The target is the bacterial crossover junction endodeoxyribonuclease RuvC.

Target sequence: MRVLGIDPGSRITGYGIIEKIGNRFTHVDNGAIFTDSHDEFAIRLQKIYRGLTAVVEEYRPDAMAVEQVFLARNAQSALKLGQARGAAIVAGVNAGLPVAEYTAMQVKQAVVGYGHAGKDQVQQMVKALLGLPEIAQADASDALAVAICHANSALLRTMTGTLLQSNVRRRR

Starting minibinder sequence: QNLNAREFLVSQMAARIEVEPYDFPGDGFQVKLKLTDPDSVRRYIVVFPTEEERQEFIRFARELGQ

Structure prediction before any mutation:
Amino acid sequence: MRVLGIDPGSRITGYGIIEKIGNRFTHVDNGAIFTDSHDEFAIRLQKIYRGLTAVVEEYRPDAMAVEQVFLARNAQSALKLGQARGAAIVAGVNAGLPVAEYTAMQVKQAVVGYGHAGKDQVQQMVKALLGLPEIAQADASDALAVAICHANSALLRTMTGTLLQSNVRRRR
Amino acid sequence: QNLNAREFLVSQMAARIEVEPYDFPGDGFQVKLKLTDPDSVRRYIVVFPTEEERQEFIRFARELGQ
């Protein structure tokens, strides 16, 4: 399964692509969509959409996973991140990808093993799980973490759905 | 004009700069930008409104990467 992870940002939107084959994660690529801060905000959203559309066309992932916007101390920044996230989601949906969403806590839990992990712990674990020679750039590390979260959570969700179907049939 | 894209690149002159056209989009003009430091590799996609602006950025980036 190939997963495209997204770390939304109004100026820099991170992306990371992994494959999960059995219990192994393989790094495919990572990077970020750069947007000019002097562009009108609508044009910045268009550039995020176009950049991610190109990434999807190159790598043909099976799913997109996006981190939910954290409502930080600055409401305007949170709104802009939400709009950038919307542009990324639309790029995935228009390409026919299923899109899954995860909280920062869910990502940390899936990658490190608990929800209060520090950023450095997440980055180190991403490096370890993917066998990277160096810690990836911050935006890409977060995007790769979201992709890892989805790859593990998608398997769990499939197994949970199967178990729920089986439980109904088997009266558990 | 697009001073943030070129200004960003100038601010990254300490890195090894590699740039190439990115030809997957049908109606966008994009480049892949790779910045290599001793301890990191950073990758960006930069989107331009025209082919002319894309080619000017590629030329500019390659001159900085000399």

All structures and changes in binding described here are computational predictions, not experimental observations.

## Design 1: Ile45Tyr

Ile45, in the binder's third strand, rests against target Tyr15 and Ile33, while its backbone hydrogen bonds to those of target Ala32 and Phe34. With tyrosine in its place, predicted affinity falls sharply, and the starting sequence remains the working design. The variant cannot be placed reliably on the target. A likely reason is that the larger ring does not fit where binder and target strands pair.

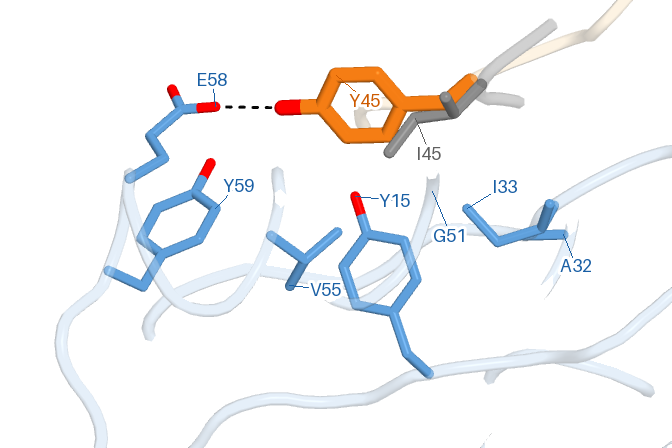
Ile45Tyr near target Tyr15, Ala32 and Ile33, with the old side chain in gray, the new one in orange and target residues in blue. Dashes in these pictures mark polar contacts in a single prediction; the discussion ignores those that don't recur across predictions.

## Design 2: Arg43Lys

On the same binder strand, Arg43 uses its backbone to hydrogen bond with target Ala32 and Gln137. Changing it to lysine gives a better predicted binder, which becomes the working design. Lys43 keeps those bonds and adds a salt bridge to target Asp29, although binder Asp27 loses its bridge to target Arg50. The new charge pair may account for the gain in this setting, without being essential in every design.

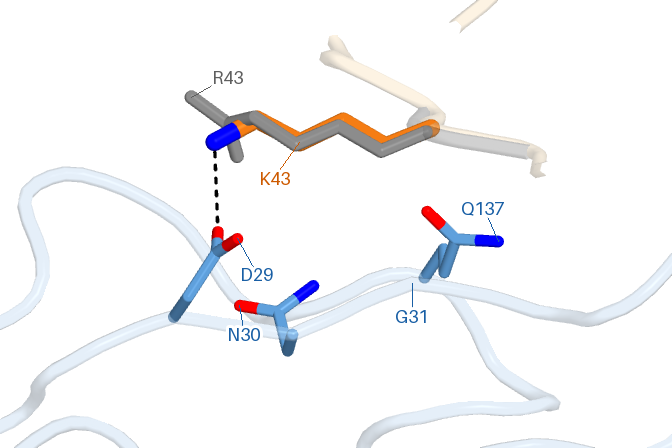
Arg43Lys beside target Asp29, Asn30, Gly31 and Gln137.

## Design 3: Phe24Ile

Phe24 extends from a binder loop onto Ala54, Glu57 and Glu58 of a target helix. Isoleucine here leaves predicted binding about the same and is not kept. Ile24 still meets Ala54 and Glu57 but no longer Glu58, while binder Asp27 and Gln30 regain polar contacts with target Arg50. This patch of helix does not appear to require an aromatic ring.

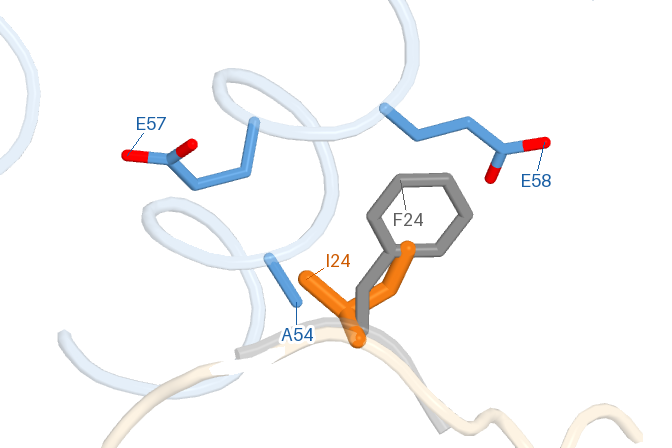
Phe24Ile against target Ala54, Glu57 and Glu58.

## Design 4: Tyr44Arg

This edit puts arginine in place of Tyr44, a third-strand binder residue that lies over target Ala32 and Phe34. The result is a large predicted loss, and the tyrosine stays. No dependable bound arrangement emerges, so the new contacts are unknown. A flexible, charged side chain is probably a poor substitute for a ring covering nonpolar surface.

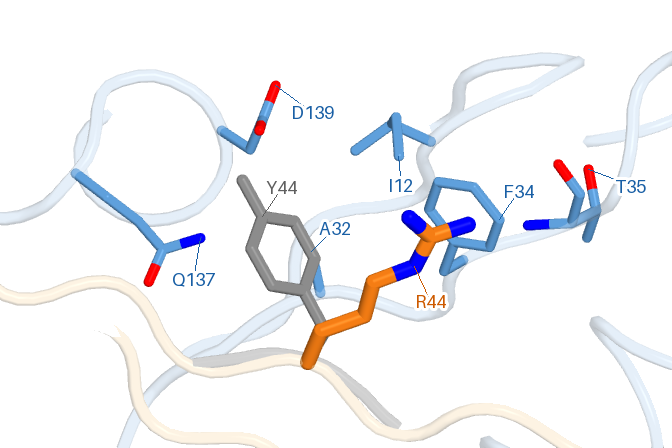
Tyr44Arg laid onto the working design's pose, near target Ile12, Ala32, Phe34 and Gln137.

## Design 5: Val41Lys

Binder Val41, earlier in the third strand, only grazes target Gln137. When it becomes lysine, predicted binding is much weaker, and the edit is dropped. Lys41 makes no lasting contact with the target, and the contacts do not explain a loss this large. A position can evidently matter even when it has little direct part in the interface.

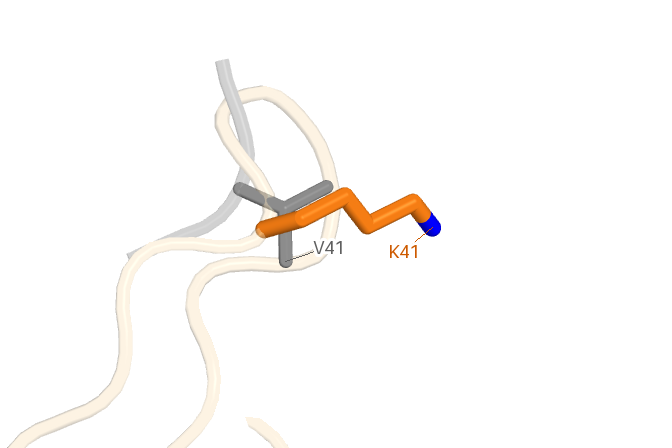
Val41Lys, with the old binder laid onto the new pose and no target residue close enough to draw.

## Design 6: Asp27Trp

In the working design, the binder's loop residue Asp27 has only a marginal contact with target Arg50. Replacing it with tryptophan makes little difference to predicted affinity, so the working design stands. Trp27 lies against target Tyr49 and Thr53, and binder Gln30 regains a hydrogen bond to the Arg50 backbone. However, binder Val47 loses touch with Arg50, and these changes may offset one another.

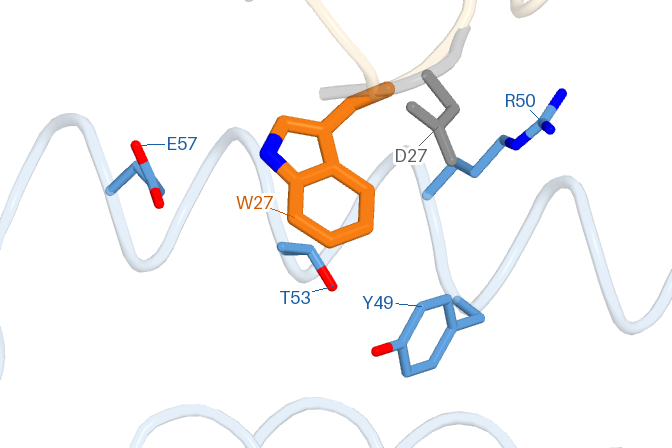
Asp27Trp alongside target Tyr49, Arg50, Thr53 and Glu57.

## Design 7: Asn4Ser

Near the binder's N terminus, Asn4 brushes target Phe34, Asp36 and His38. The serine variant is a comparable predicted binder and is not carried forward. Ser4 skims the same residues and target Ser37, while the backbones of binder Leu3 and Ala5 gain hydrogen bonds to Ser37 and Asp36, respectively. Such bonds may be worth little if they merely replace bonds to water.

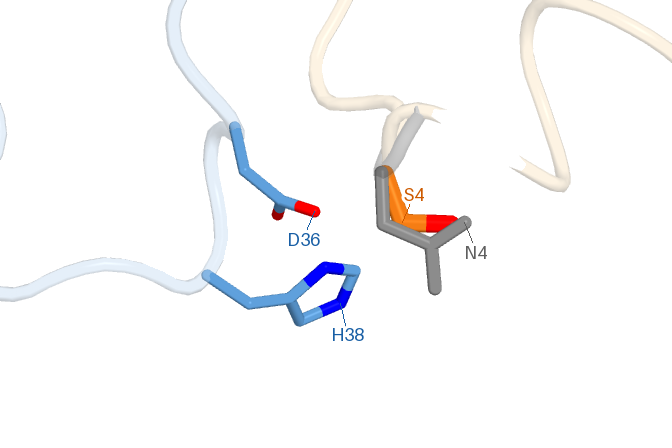
Asn4Ser near target Asp36 and His38.

## Design 8: Asn4Gly

The same lightly engaged Asn4 now becomes glycine, losing its side chain altogether. Predicted affinity holds roughly level, and the working design keeps asparagine. Gly4 forms a backbone hydrogen bond to target Asp36. Together with the serine result, this suggests that the asparagine side chain contributes little here.

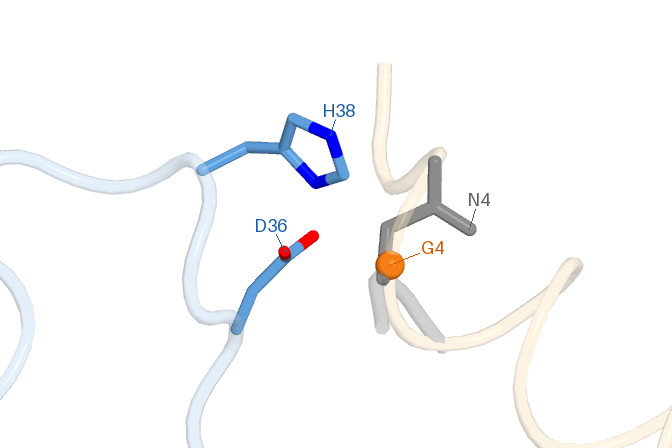
Asn4Gly with target Asp36 and His38.

## Design 9: Asp27Gln

Binder Asp27, still just within reach of target Arg50, is changed to the longer, neutral glutamine. Predicted affinity rises, and Gln27 joins Lys43 in the working design. The new side chain rests on target Thr53, and binder Gln30 recovers its hydrogen bond to the Arg50 backbone.

Tryptophan also removes the charge, reaches Thr53 and restores that bond, so these features alone cannot explain the gain. Glutamine may fit beside the helix with less disturbance to neighboring contacts.

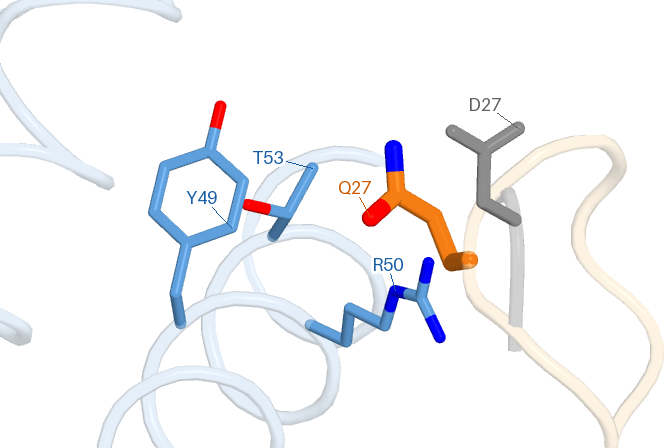
Asp27Gln beside target Tyr49, Arg50 and Thr53.

## Design 10: Phe8Pro

Phe8, in the binder's first helix, sits against target Phe34. Proline at this position makes a far poorer predicted binder and is rejected. Pro8 has no persistent target contact, the binder shifts on the target, and binder Ala5 also parts from Phe34. Proline both removes the aromatic ring and lacks the backbone NH used in helical hydrogen bonding, so lost packing and a distorted helix could each contribute.

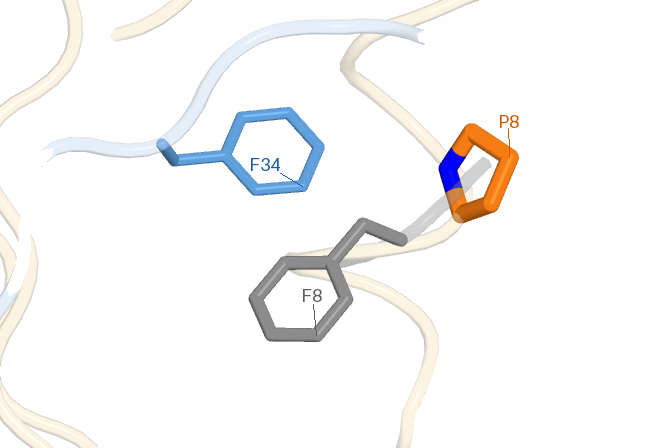
Phe8Pro next to target Phe34.

## Design 11: Lys32Gly

From the binder's second strand, Lys32 forms a salt bridge with target Glu58. Editing it to glycine weakens predicted binding, so lysine is retained. Gly32 no longer engages the target. The missing charge pair is a plausible cause, though glycine's flexibility may also make the strand less stable.

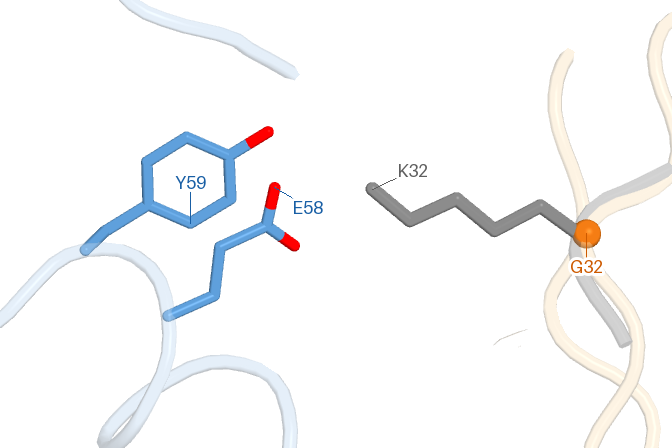
Lys32Gly near target Glu58 and Tyr59.

## Design 12: Tyr22Arg and Pro49Asp

Tyr22, in the binder's first strand, lies against target Ala54 and Glu58, hydrogen bonding to Glu58 and to the Ala54 backbone. Pro49, in a binder loop, has no regular target partner. Changing them to arginine and aspartate, respectively, brings a predicted gain, and both edits enter the working design.

Arg22 forms a salt bridge with target Glu58, and Asp49 forms one with target Lys47 despite the nearby negative charge of target Asp39. Binder Lys32 switches from Glu58 to target Asp29, while binder Asn4 settles against target His38 and binder Gln27 against target Arg50. Better charge matching probably helps, but neither edit is tested alone, so the credit cannot be assigned.

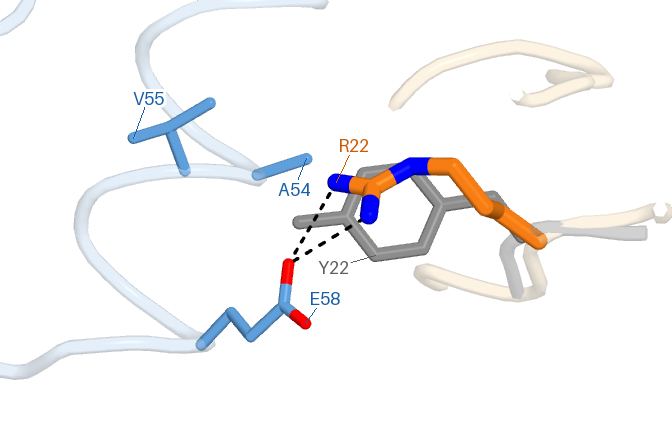
Tyr22Arg beside target Ala54, Val55 and Glu58.

## Design 13: Asn4Lys

Binder Asn4 now leans on target His38 and hydrogen bonds to it, and its backbone bonds to target Ser37. With lysine here, predicted binding is essentially unchanged, and the edit is left out. Lys4 keeps the His38 interactions but not the Ser37 bond, and binder Tyr44 loses contact with target Ile12. Since serine, glycine and lysine are all tolerated, this position seems undemanding.

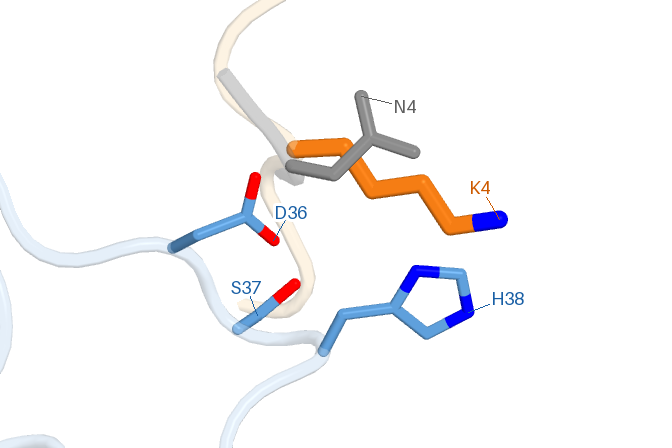
Asn4Lys near target Asp36, Ser37 and His38.

## Design 14: Leu3Tyr

The neighboring binder residue, Leu3, holds target Ser37 through backbone hydrogen bonding. Tyrosine produces no clear predicted gain or loss, so leucine stays. Tyr3 preserves that bonding and adds contact with target Arg11 and Phe34. The backbone may be what counts here, with extra packing from a terminal loop too loose to add much.

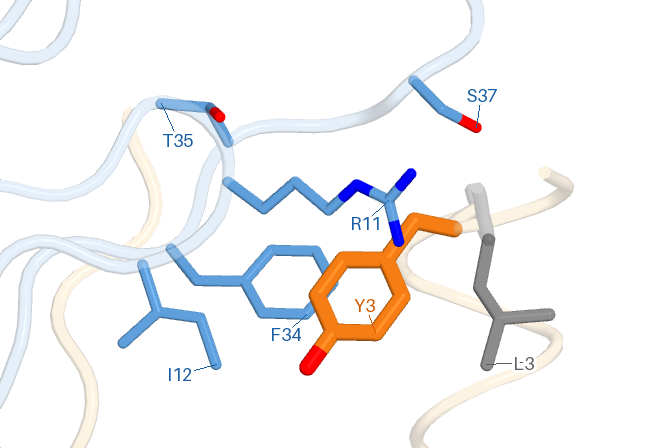
Leu3Tyr among target Arg11, Ile12, Phe34, Thr35 and Ser37.

## Design 15: Phe8Leu and Val46Glu

Binder Phe8 and Val46 both press against target Phe34, from the first helix and third strand respectively. With leucine at position 8 and glutamate at 46, predicted affinity falls, and neither edit is kept. Both new residues still touch Phe34, but binder Ala5 loses its backbone hydrogen bond to target Asp36, and binder Tyr44 loses contact with target Ile12. The smaller leucine, the charge beside a nonpolar ring, or both could be responsible.

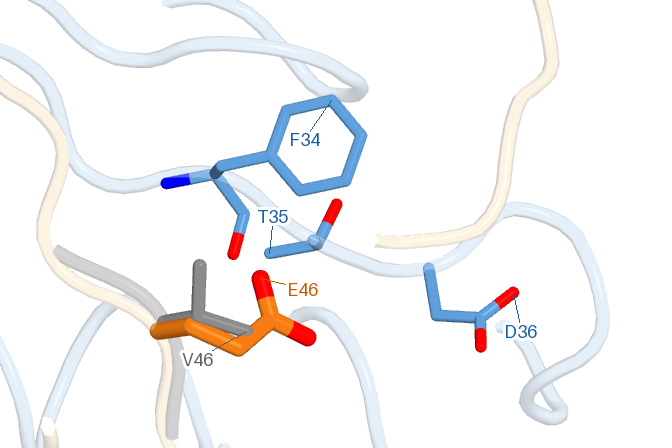
Val46Glu beside target Phe34, Thr35 and Asp36.

## Design 16: Lys43His

Binder Lys43 pairs with the charge of target Asp29 and bonds through its backbone to target Ala32 and Gln137. Histidine gives similar predicted affinity, and the working design keeps lysine. His43 retains the backbone bonds without the salt bridge, and binder Tyr44 loses its contact with target Phe34. The bridge seems dispensable at this stage, perhaps because binder Lys32 now also pairs with Asp29.

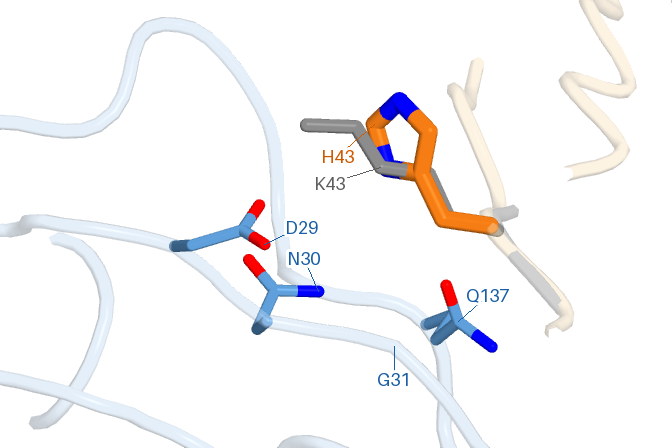
Lys43His with target Asp29, Asn30, Gly31 and Gln137.

## Design 17: Val41Tyr

Binder Val41, with its glancing contact to target Gln137, is replaced this time by tyrosine. Predicted binding hardly moves, and valine remains. Tyr41 only skirts target Glu134 and Gln137. Because a large ring is tolerated, the earlier loss with lysine may reflect its charge or its weaker preference for strands more than its size.

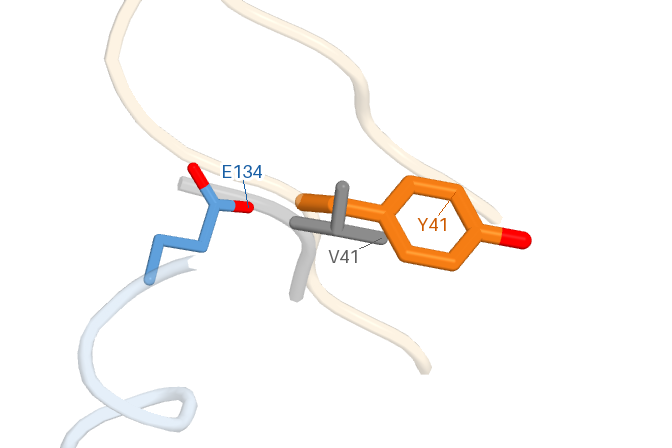
Val41Tyr near target Glu134.

## Design 18: Ile45Ala

This edit trims binder Ile45, which fits against target Tyr15 and Ile33, down to alanine. The variant is a poorer predicted binder and is set aside. Ala45 keeps the backbone pairing with target Ala32 and Phe34 but loses the side-chain packing. Elsewhere, binder Phe24 and Lys32 disengage from target Glu58 and Asp29, respectively, while binder Val47 gains contact with target Arg50. The site appears to select for size, with alanine too small and tyrosine too large.

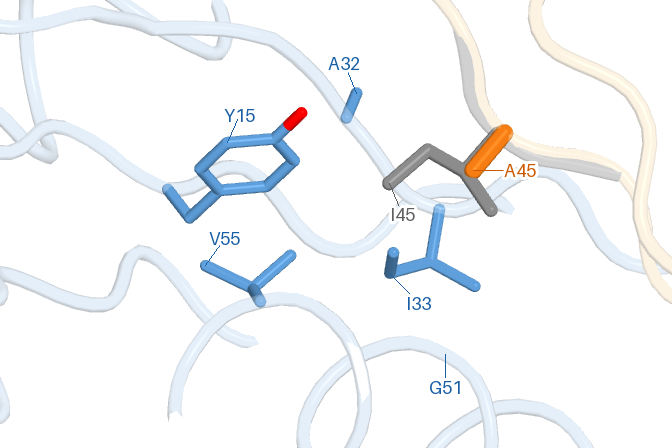
Ile45Ala among target Tyr15, Ala32, Ile33, Gly51 and Val55.

## Design 19: Gly28Ile and Val47Asn

Gly28, in a binder loop, makes faint contact with target Arg50. Val47, in the third strand, lies along target Lys47 and hydrogen bonds to it through the backbone. With isoleucine at 28 and asparagine at 47, predicted binding is far weaker, and the working design is unchanged.

Ile28 rests on Arg50, and Asn47 still touches Lys47 but loses the hydrogen bond. Binder Gln27 comes away from target Arg50 and Thr53, and binder Phe24 from target Glu58, which pairs again with binder Lys32. Replacing glycine may distort the loop, and asparagine may suit the strand poorly, but the two effects cannot be separated.

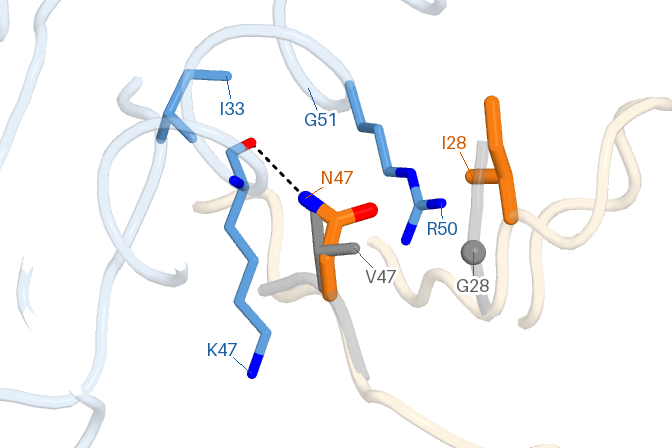
Gly28Ile and Val47Asn near target Ile33, Lys47, Arg50 and Gly51.

## The final design and what the predictions favor

The best design overall is design 12, which carries Tyr22Arg, Asp27Gln, Arg43Lys and Pro49Asp. Its predicted binding is far stronger than that of the starting sequence, and its interface is modelled with confidence.

Final sequence: QNLNAREFLVSQMAARIEVEPRDFPGQGFQVKLKLTDPDSVRKYIVVFDTEEERQEFIRFARELGQ

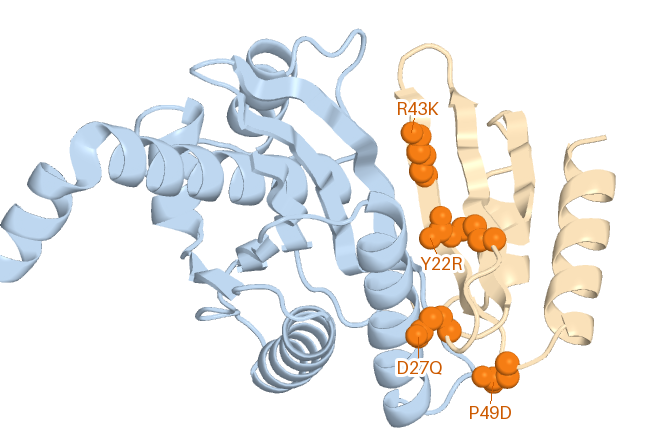
The whole final complex, with the target in pale blue, the binder in pale orange and side chains that differ from the start as orange spheres.

Against RuvC, the predictions favor a binder strand that pairs with the backbone of target Ala32 and Phe34 through positions 43 and 45, surrounded by nonpolar packing. Position 45 suits a medium-sized hydrophobic side chain, such as isoleucine, against target Tyr15 and Ile33. Binder Phe8, Tyr44 and Val46 cover target Phe34 with aromatic and aliphatic surface, and binder Val47 continues the strand to target Lys47.

Around this core, the predictions favor complementary charges: binder Arg22 facing target Glu58 together with binder Asp49 facing target Lys47, and lysine at binder position 32 or 43 within reach of target Asp29. Along the target helix, glutamine is preferred at binder position 27, while either phenylalanine or isoleucine serves at 24. Binder positions 3 and 4 accept the changes tried without a predicted benefit.

The edits to avoid are a much larger or smaller side chain at 45, arginine at 44, lysine at 41, proline in the helix at 8 and glycine in the strand at 32. The combinations of Phe8Leu with Val46Glu and of Gly28Ile with Val47Asn are also predicted to weaken binding.